The starting design is a nanobody that lies across a helical patch, a loop and a strand of its target, a quinol monooxygenase. The complexes described here are modeled, and every binding outcome is a prediction drawn from them, not a measurement.

Target: MYTVAVSFIVPADRRDEFVAAALEDGRRSTADEPGTRAFDLITDAEDPNRFYLYEAYDDEAAFDAHCEGEHFAKFFEAVGGWAEGPTWLLRGTRVADPATV

Starting nanobody: QLQLVESGGGLVQAGGSMRLSCAASGTERIYFMGWHRQAPGKQRELVARIFKDITAYDDSVKGRFTISRDNTKNTVYLQMNSLKVEDTAVYYCAAQGSRVSDSGEIWDYWGQGTQVTVSS

Residues are numbered sequentially along each chain, not by an antibody scheme. The nanobody's CDR2 covers the helical patch, with F51 against target C67 and F72 and K52 forming a salt bridge to target E68, while R49 hydrogen-bonds to the backbone of the target loop. In CDR1, Y31 rests on target W88, and F32 on target F76 and P86. CDR3 follows the target from E84 along the strand to R91. Each candidate below makes one or more swaps in the parent, the best nanobody so far.

The first candidate, I106L, ranks about the same as the parent. In CDR3, isoleucine lies against target E84 and G85, whereas leucine keeps only G85, and binder G104 loses its backbone hydrogen bond to target T87. The two similarly sized side chains seem interchangeable here, and the parent stays.

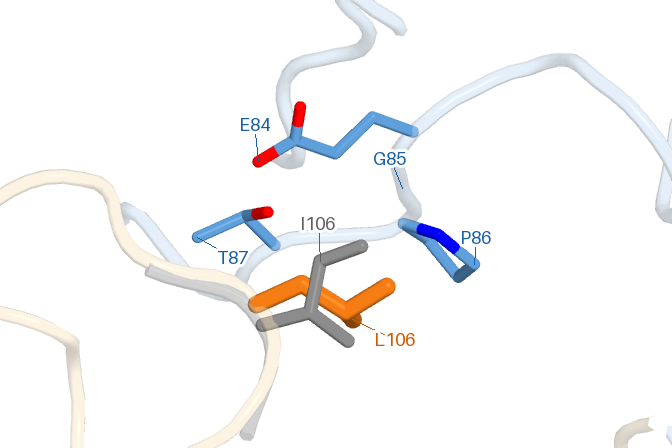
I106L beside target E84 to T87, with the old side chain in gray, the new one in orange and target residues in blue. Each close-up shows one of several predicted models, with close polar atoms joined by dashes; the text counts only contacts that most of the models share.

Pairing Y31F with G97I gives a candidate expected to be a stronger binder. Without its hydroxyl, residue 31 gives up a hydrogen bond to target R91, but it keeps W88 and reaches C67 and F72, a nonpolar setting that plausibly suits phenylalanine. I97 only grazes target W88, losing glycine's backbone bond, while binder Q96 and S98 add contacts along the strand. This comparison cannot separate the swaps, and both enter the new parent.

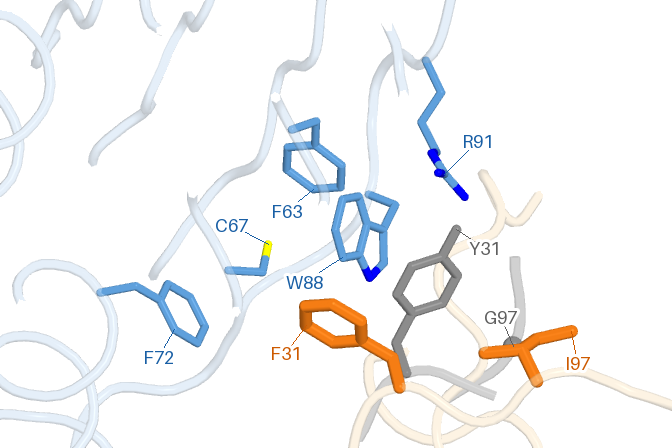
Y31F and G97I among target F63, C67, F72, W88 and R91.

G104R, E105T and I106L together leave the ranking essentially unchanged. R104 reaches target L89, T105 brushes T87, and L106 covers E84 and G85 as isoleucine did. Elsewhere, binder R29 regains a salt bridge to target E60, while binder I54 leaves target F72. The gains and losses may cancel, and none of the swaps is kept.

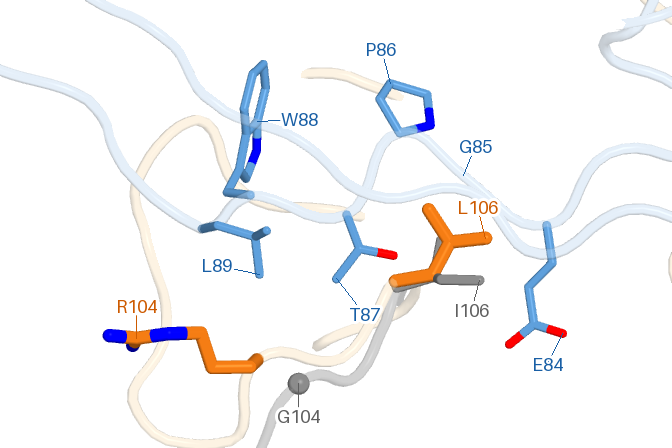
I106L and G104R along target E84 to L89.

With F32W and I106L, the design ranks far worse. In the parent, F32 sits on target F76 and P86, and I106 on E84 and G85. The candidate cannot be placed reliably on the target, so there are no new contacts to explain the drop or to pin it on either swap.

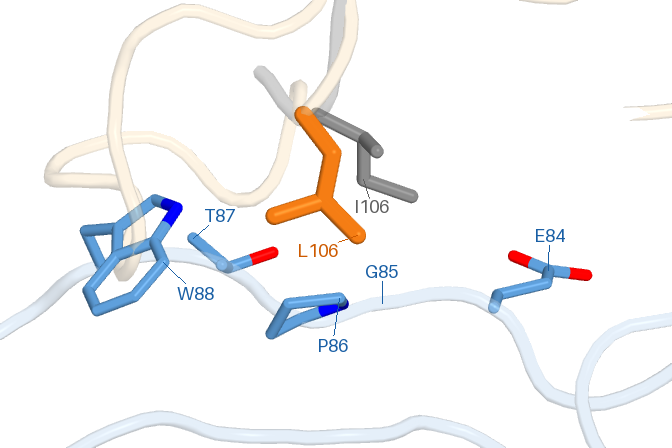
I106L near target E84 to W88, with the candidate overlaid on the parent's pose.

I106L alone, now on the parent carrying F31 and I97, ranks about level with it. Leucine preserves the contacts with target E84 and G85. Binder I97 gains a backbone hydrogen bond to target W88, while Q96 and S98 lose the strand contacts they had picked up. Leucine again looks tolerated, but is not adopted.

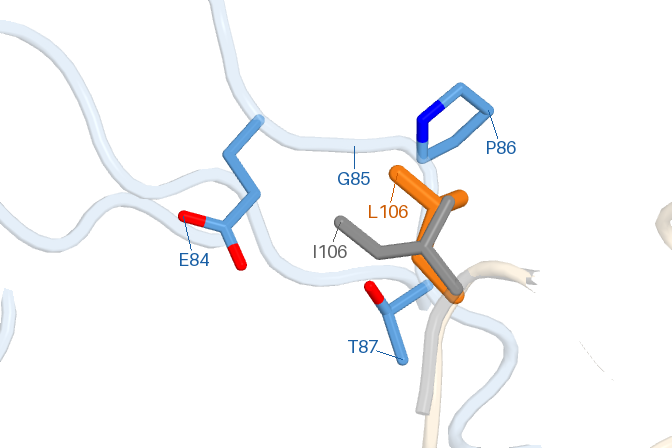
I106L next to target E84, G85, P86 and T87.

The combination of D53A, E105T and I106L ranks better. L106 now spans target P86 as well as E84 and G85, and T105 lightly touches T87, where glutamate had no lasting contact. Residue 53 has no steady partner before or after. Removing two negative charges may help near a site bearing target E68, E77 and E84, but the contacts do not establish that. All three swaps pass into the new parent.

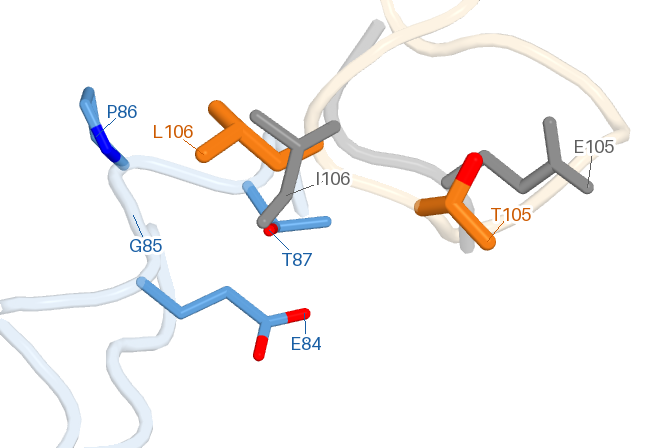
I106L and E105T facing target E84 to T87.

A candidate with F31E and F51I is expected to be a much weaker binder. E31 keeps target W88 and forms a salt bridge with R91, but leaves C67 and F72. I51 holds target F72 and trades C67 for F76. A likely reading is that an ion pair cannot make up for taking two aromatic rings off this nonpolar patch.

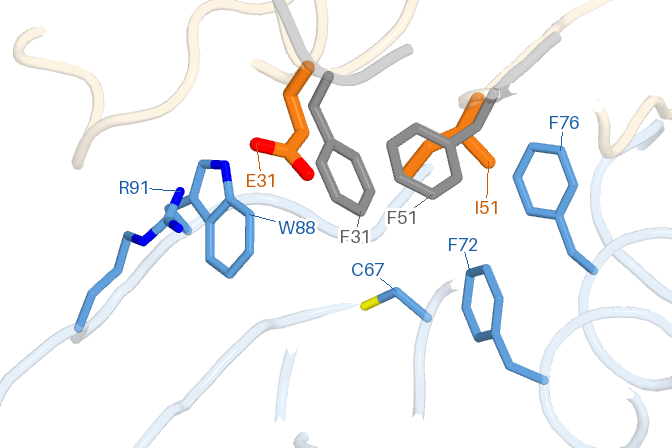
F31E and F51I with target C67, F72, F76, W88 and R91.

V100Y ranks worse than the parent. This CDR3 valine fits against target W88, L89 and L90. Tyrosine, although larger, misses L90, and binder Q96 no longer rests against target W88. The strand seems to suit a compact side chain here, and valine stays.

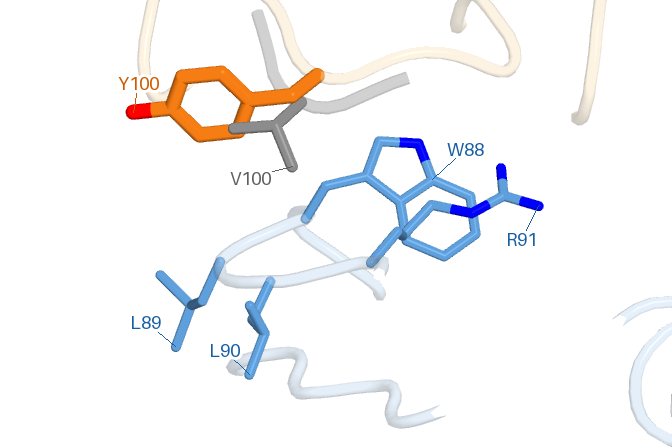
V100Y against target W88, L89, L90 and R91.

Swapping in T105E and L106F makes the design rank far worse. Residue 105 skims target T87 either way, while F106 keeps G85 and P86 but loses E84. Across the interface, binder F31 comes off target C67 and F72. The bulkier ring or the restored charge may shift how the whole nanobody sits.

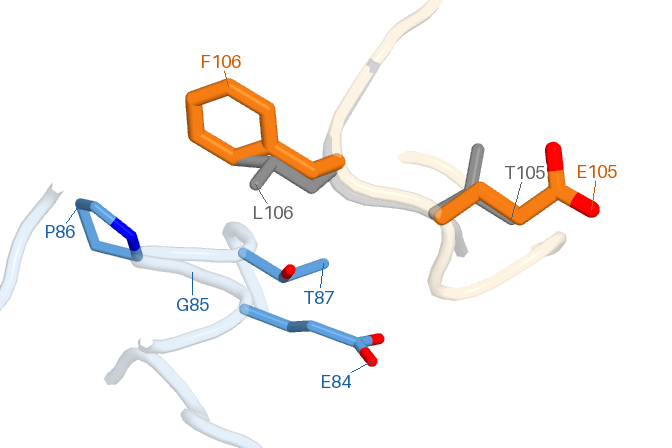
L106F and T105E beside target E84 to T87.

Q96R with L106F is also expected to bind much more weakly. Q96 hydrogen-bonds to the backbone of target P86 and lies against W88, whereas arginine makes only glancing contact with that stretch. Again F106 misses target E84 and binder F31 leaves C67 and F72, and binder I97 also loses its bond to W88. The repeated pattern casts suspicion on L106F, though neither candidate isolates it.

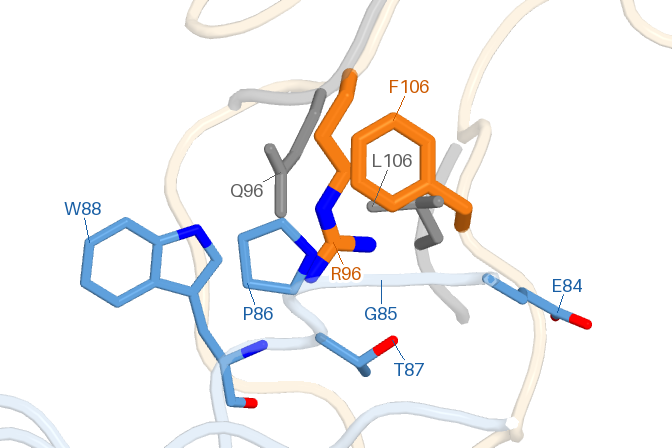
L106F and Q96R along target E84 to W88.

The single swap K52N ranks worse. Lysine lies along target E68 and pairs with its negative charge, while the shorter, neutral asparagine hardly reaches it. Binder I54 and A56 gain contact with target F76, but that apparently does not replace the salt bridge.

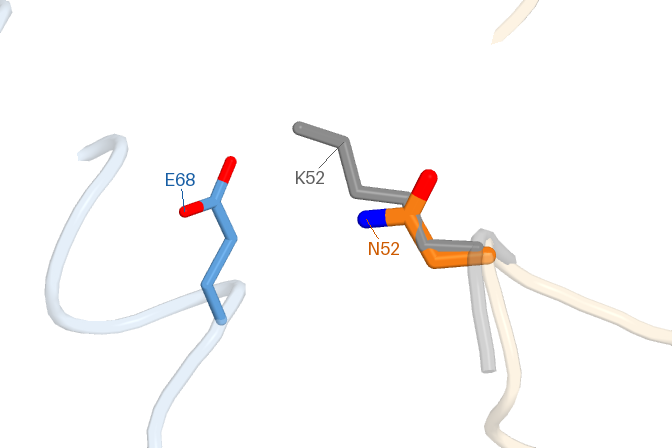
K52N opposite target E68.

R49Y yields a candidate expected to be a far weaker binder. The parent's arginine rests on target F76 and G80 and hydrogen-bonds to the backbone of G80, A83 and G85. No dependable pose emerges with tyrosine, so the explanation is an inference: a rigid ring with one hydroxyl cannot mimic the way arginine donates hydrogen bonds around a loop.

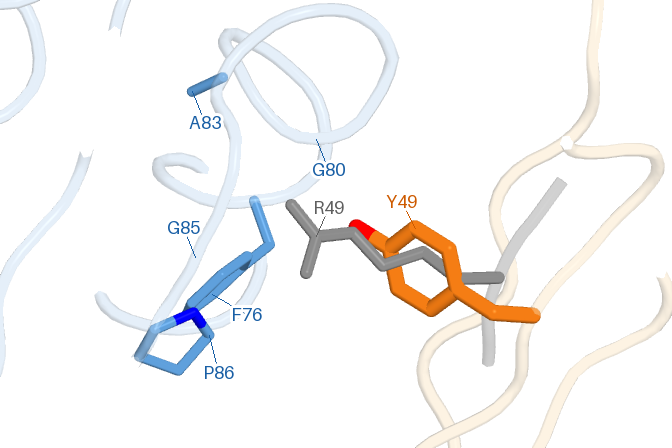
R49Y with target F76, G80, A83, G85 and P86.

Together, F31W and Q96I rank far worse. W31 touches target P86 and W88 but abandons C67 and F72. I96, whose side chain cannot hydrogen-bond, loses glutamine's hold on target P86 and W88 and finds no steady replacement. Either loss could account for the result.

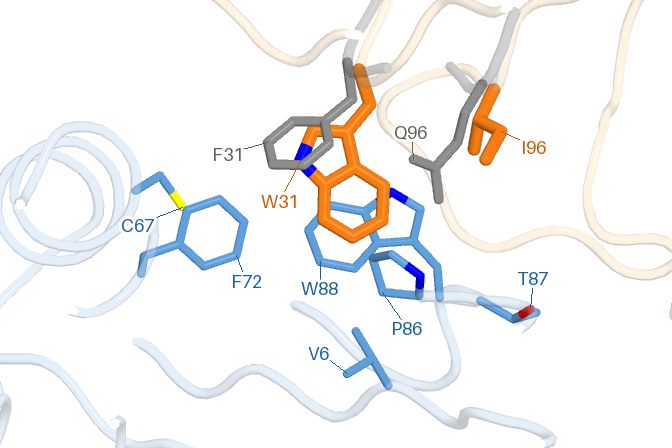
F31W and Q96I among target V6, C67, F72 and P86 to W88.

The candidate carrying D58T and Q96K likewise ranks much worse. Residue 58 only grazes target G81 in both forms. K96 still lies on target W88 but lacks the bond to the P86 backbone. The helical contacts also rearrange, with binder F31 and I54 losing target F72 and binder F32 losing F76. Position 96 is the likelier cause, although D58T cannot be ruled out.

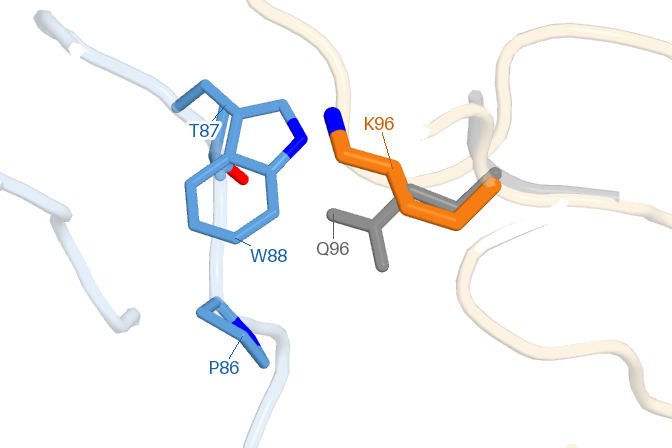
Q96K near target P86, T87 and W88.

Combining F51Y, S98G and L106R is expected to weaken binding greatly. Y51 retains target C67 and F72, and G98 keeps the backbone bond to R91. R106 loses target P86, and binder I97 its bond to W88. These modest changes do not explain so large a drop, though a hydroxyl on a nonpolar patch or a floppier CDR3 could contribute.

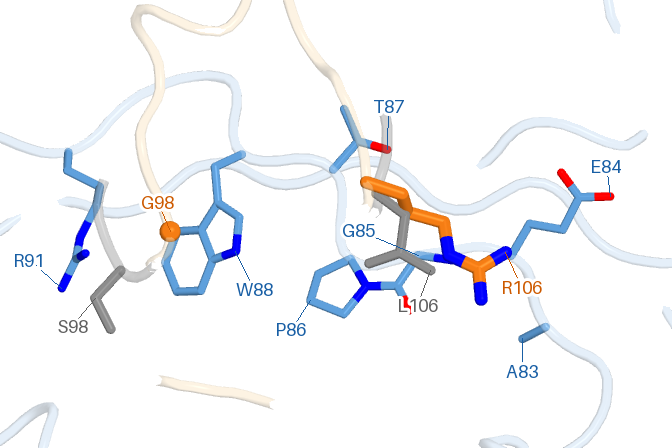
L106R and S98G with target A83 to W88 and R91.

F31Y, which restores the starting residue, ranks far worse. Tyrosine keeps target W88 but loses C67 and F72. Because the only difference is a hydroxyl, this candidate isolates the value of phenylalanine at position 31 in this parent. The polar group probably keeps the ring from settling into the nonpolar patch, and F31 stays.

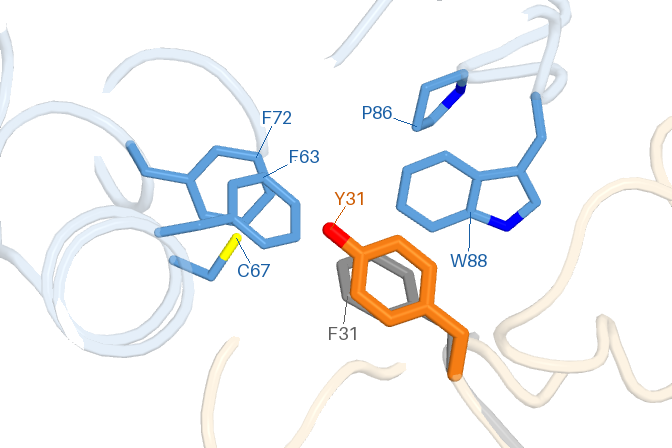
F31Y amid target F63, C67, F72, P86 and W88.

On its own, F32W ranks better and is carried forward. Tryptophan keeps phenylalanine's contacts with target F76 and P86 and extends to F72, plausibly filling more of the space between helix and loop. Yet W32 and L106 ranked far worse together in an earlier candidate, which lacked only D53A and E105T. The benefit therefore seems to depend on the surrounding sequence, in a way the contacts do not explain.

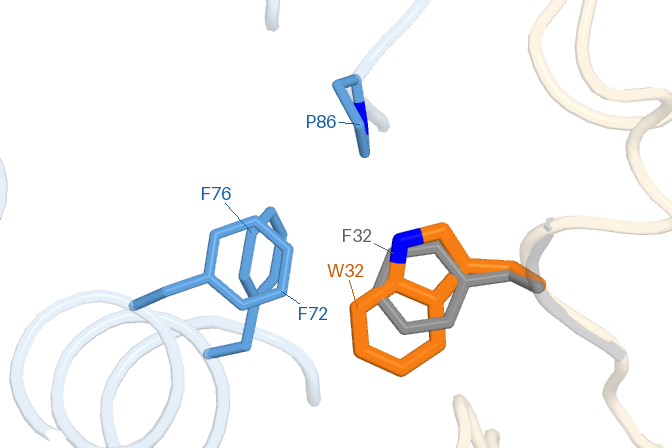
F32W against target F72, F76 and P86.

That candidate is the best design overall. It carries Y31F, F32W, D53A, G97I, E105T and I106L, ranks far better than the start, and has a confidently predicted interface.

Final nanobody: QLQLVESGGGLVQAGGSMRLSCAASGTERIFWMGWHRQAPGKQRELVARIFKAITAYDDSVKGRFTISRDNTKNTVYLQMNSLKVEDTAVYYCAAQISRVSDSGTLWDYWGQGTQVTVSS

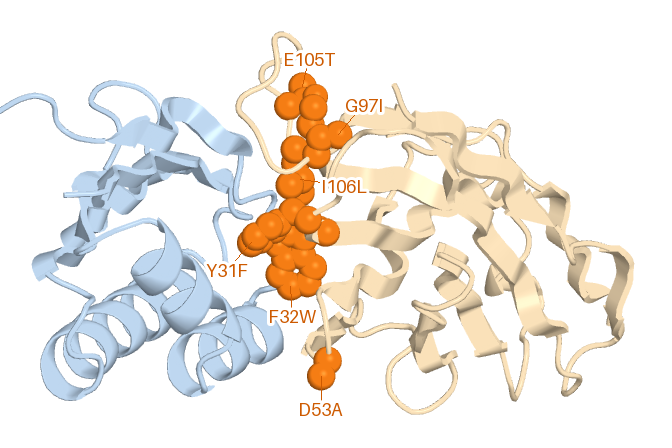
The whole final complex, with the target in pale blue, the binder in pale orange and side chains that differ from the start as orange spheres.

Against this target, the predictions favor aromatic cover for the nonpolar surface formed by C67, F72, F76, P86 and W88. On the binder, that means phenylalanine at 31 and 51 and, in the final sequence context, tryptophan at 32. Around that core they favor specific polar partners: R49 for the target's loop backbone, K52 for target E68, and Q96 for the backbone of target P86. Along the strand and loop, they favor backbone hydrogen bonds from binder residues 97 and 98, with modest aliphatic side chains such as V100 and L106. The evidence for F51 and Q96 is less direct, since they change only alongside other swaps.

The predictions disfavor a polar group at binder position 31, tyrosine at 49 or 100, and shortening and neutralizing the lysine at 52. Candidates with phenylalanine or arginine at 106 also fare poorly, as do all those that pull residue 31 off target F72, even when they gain contacts elsewhere.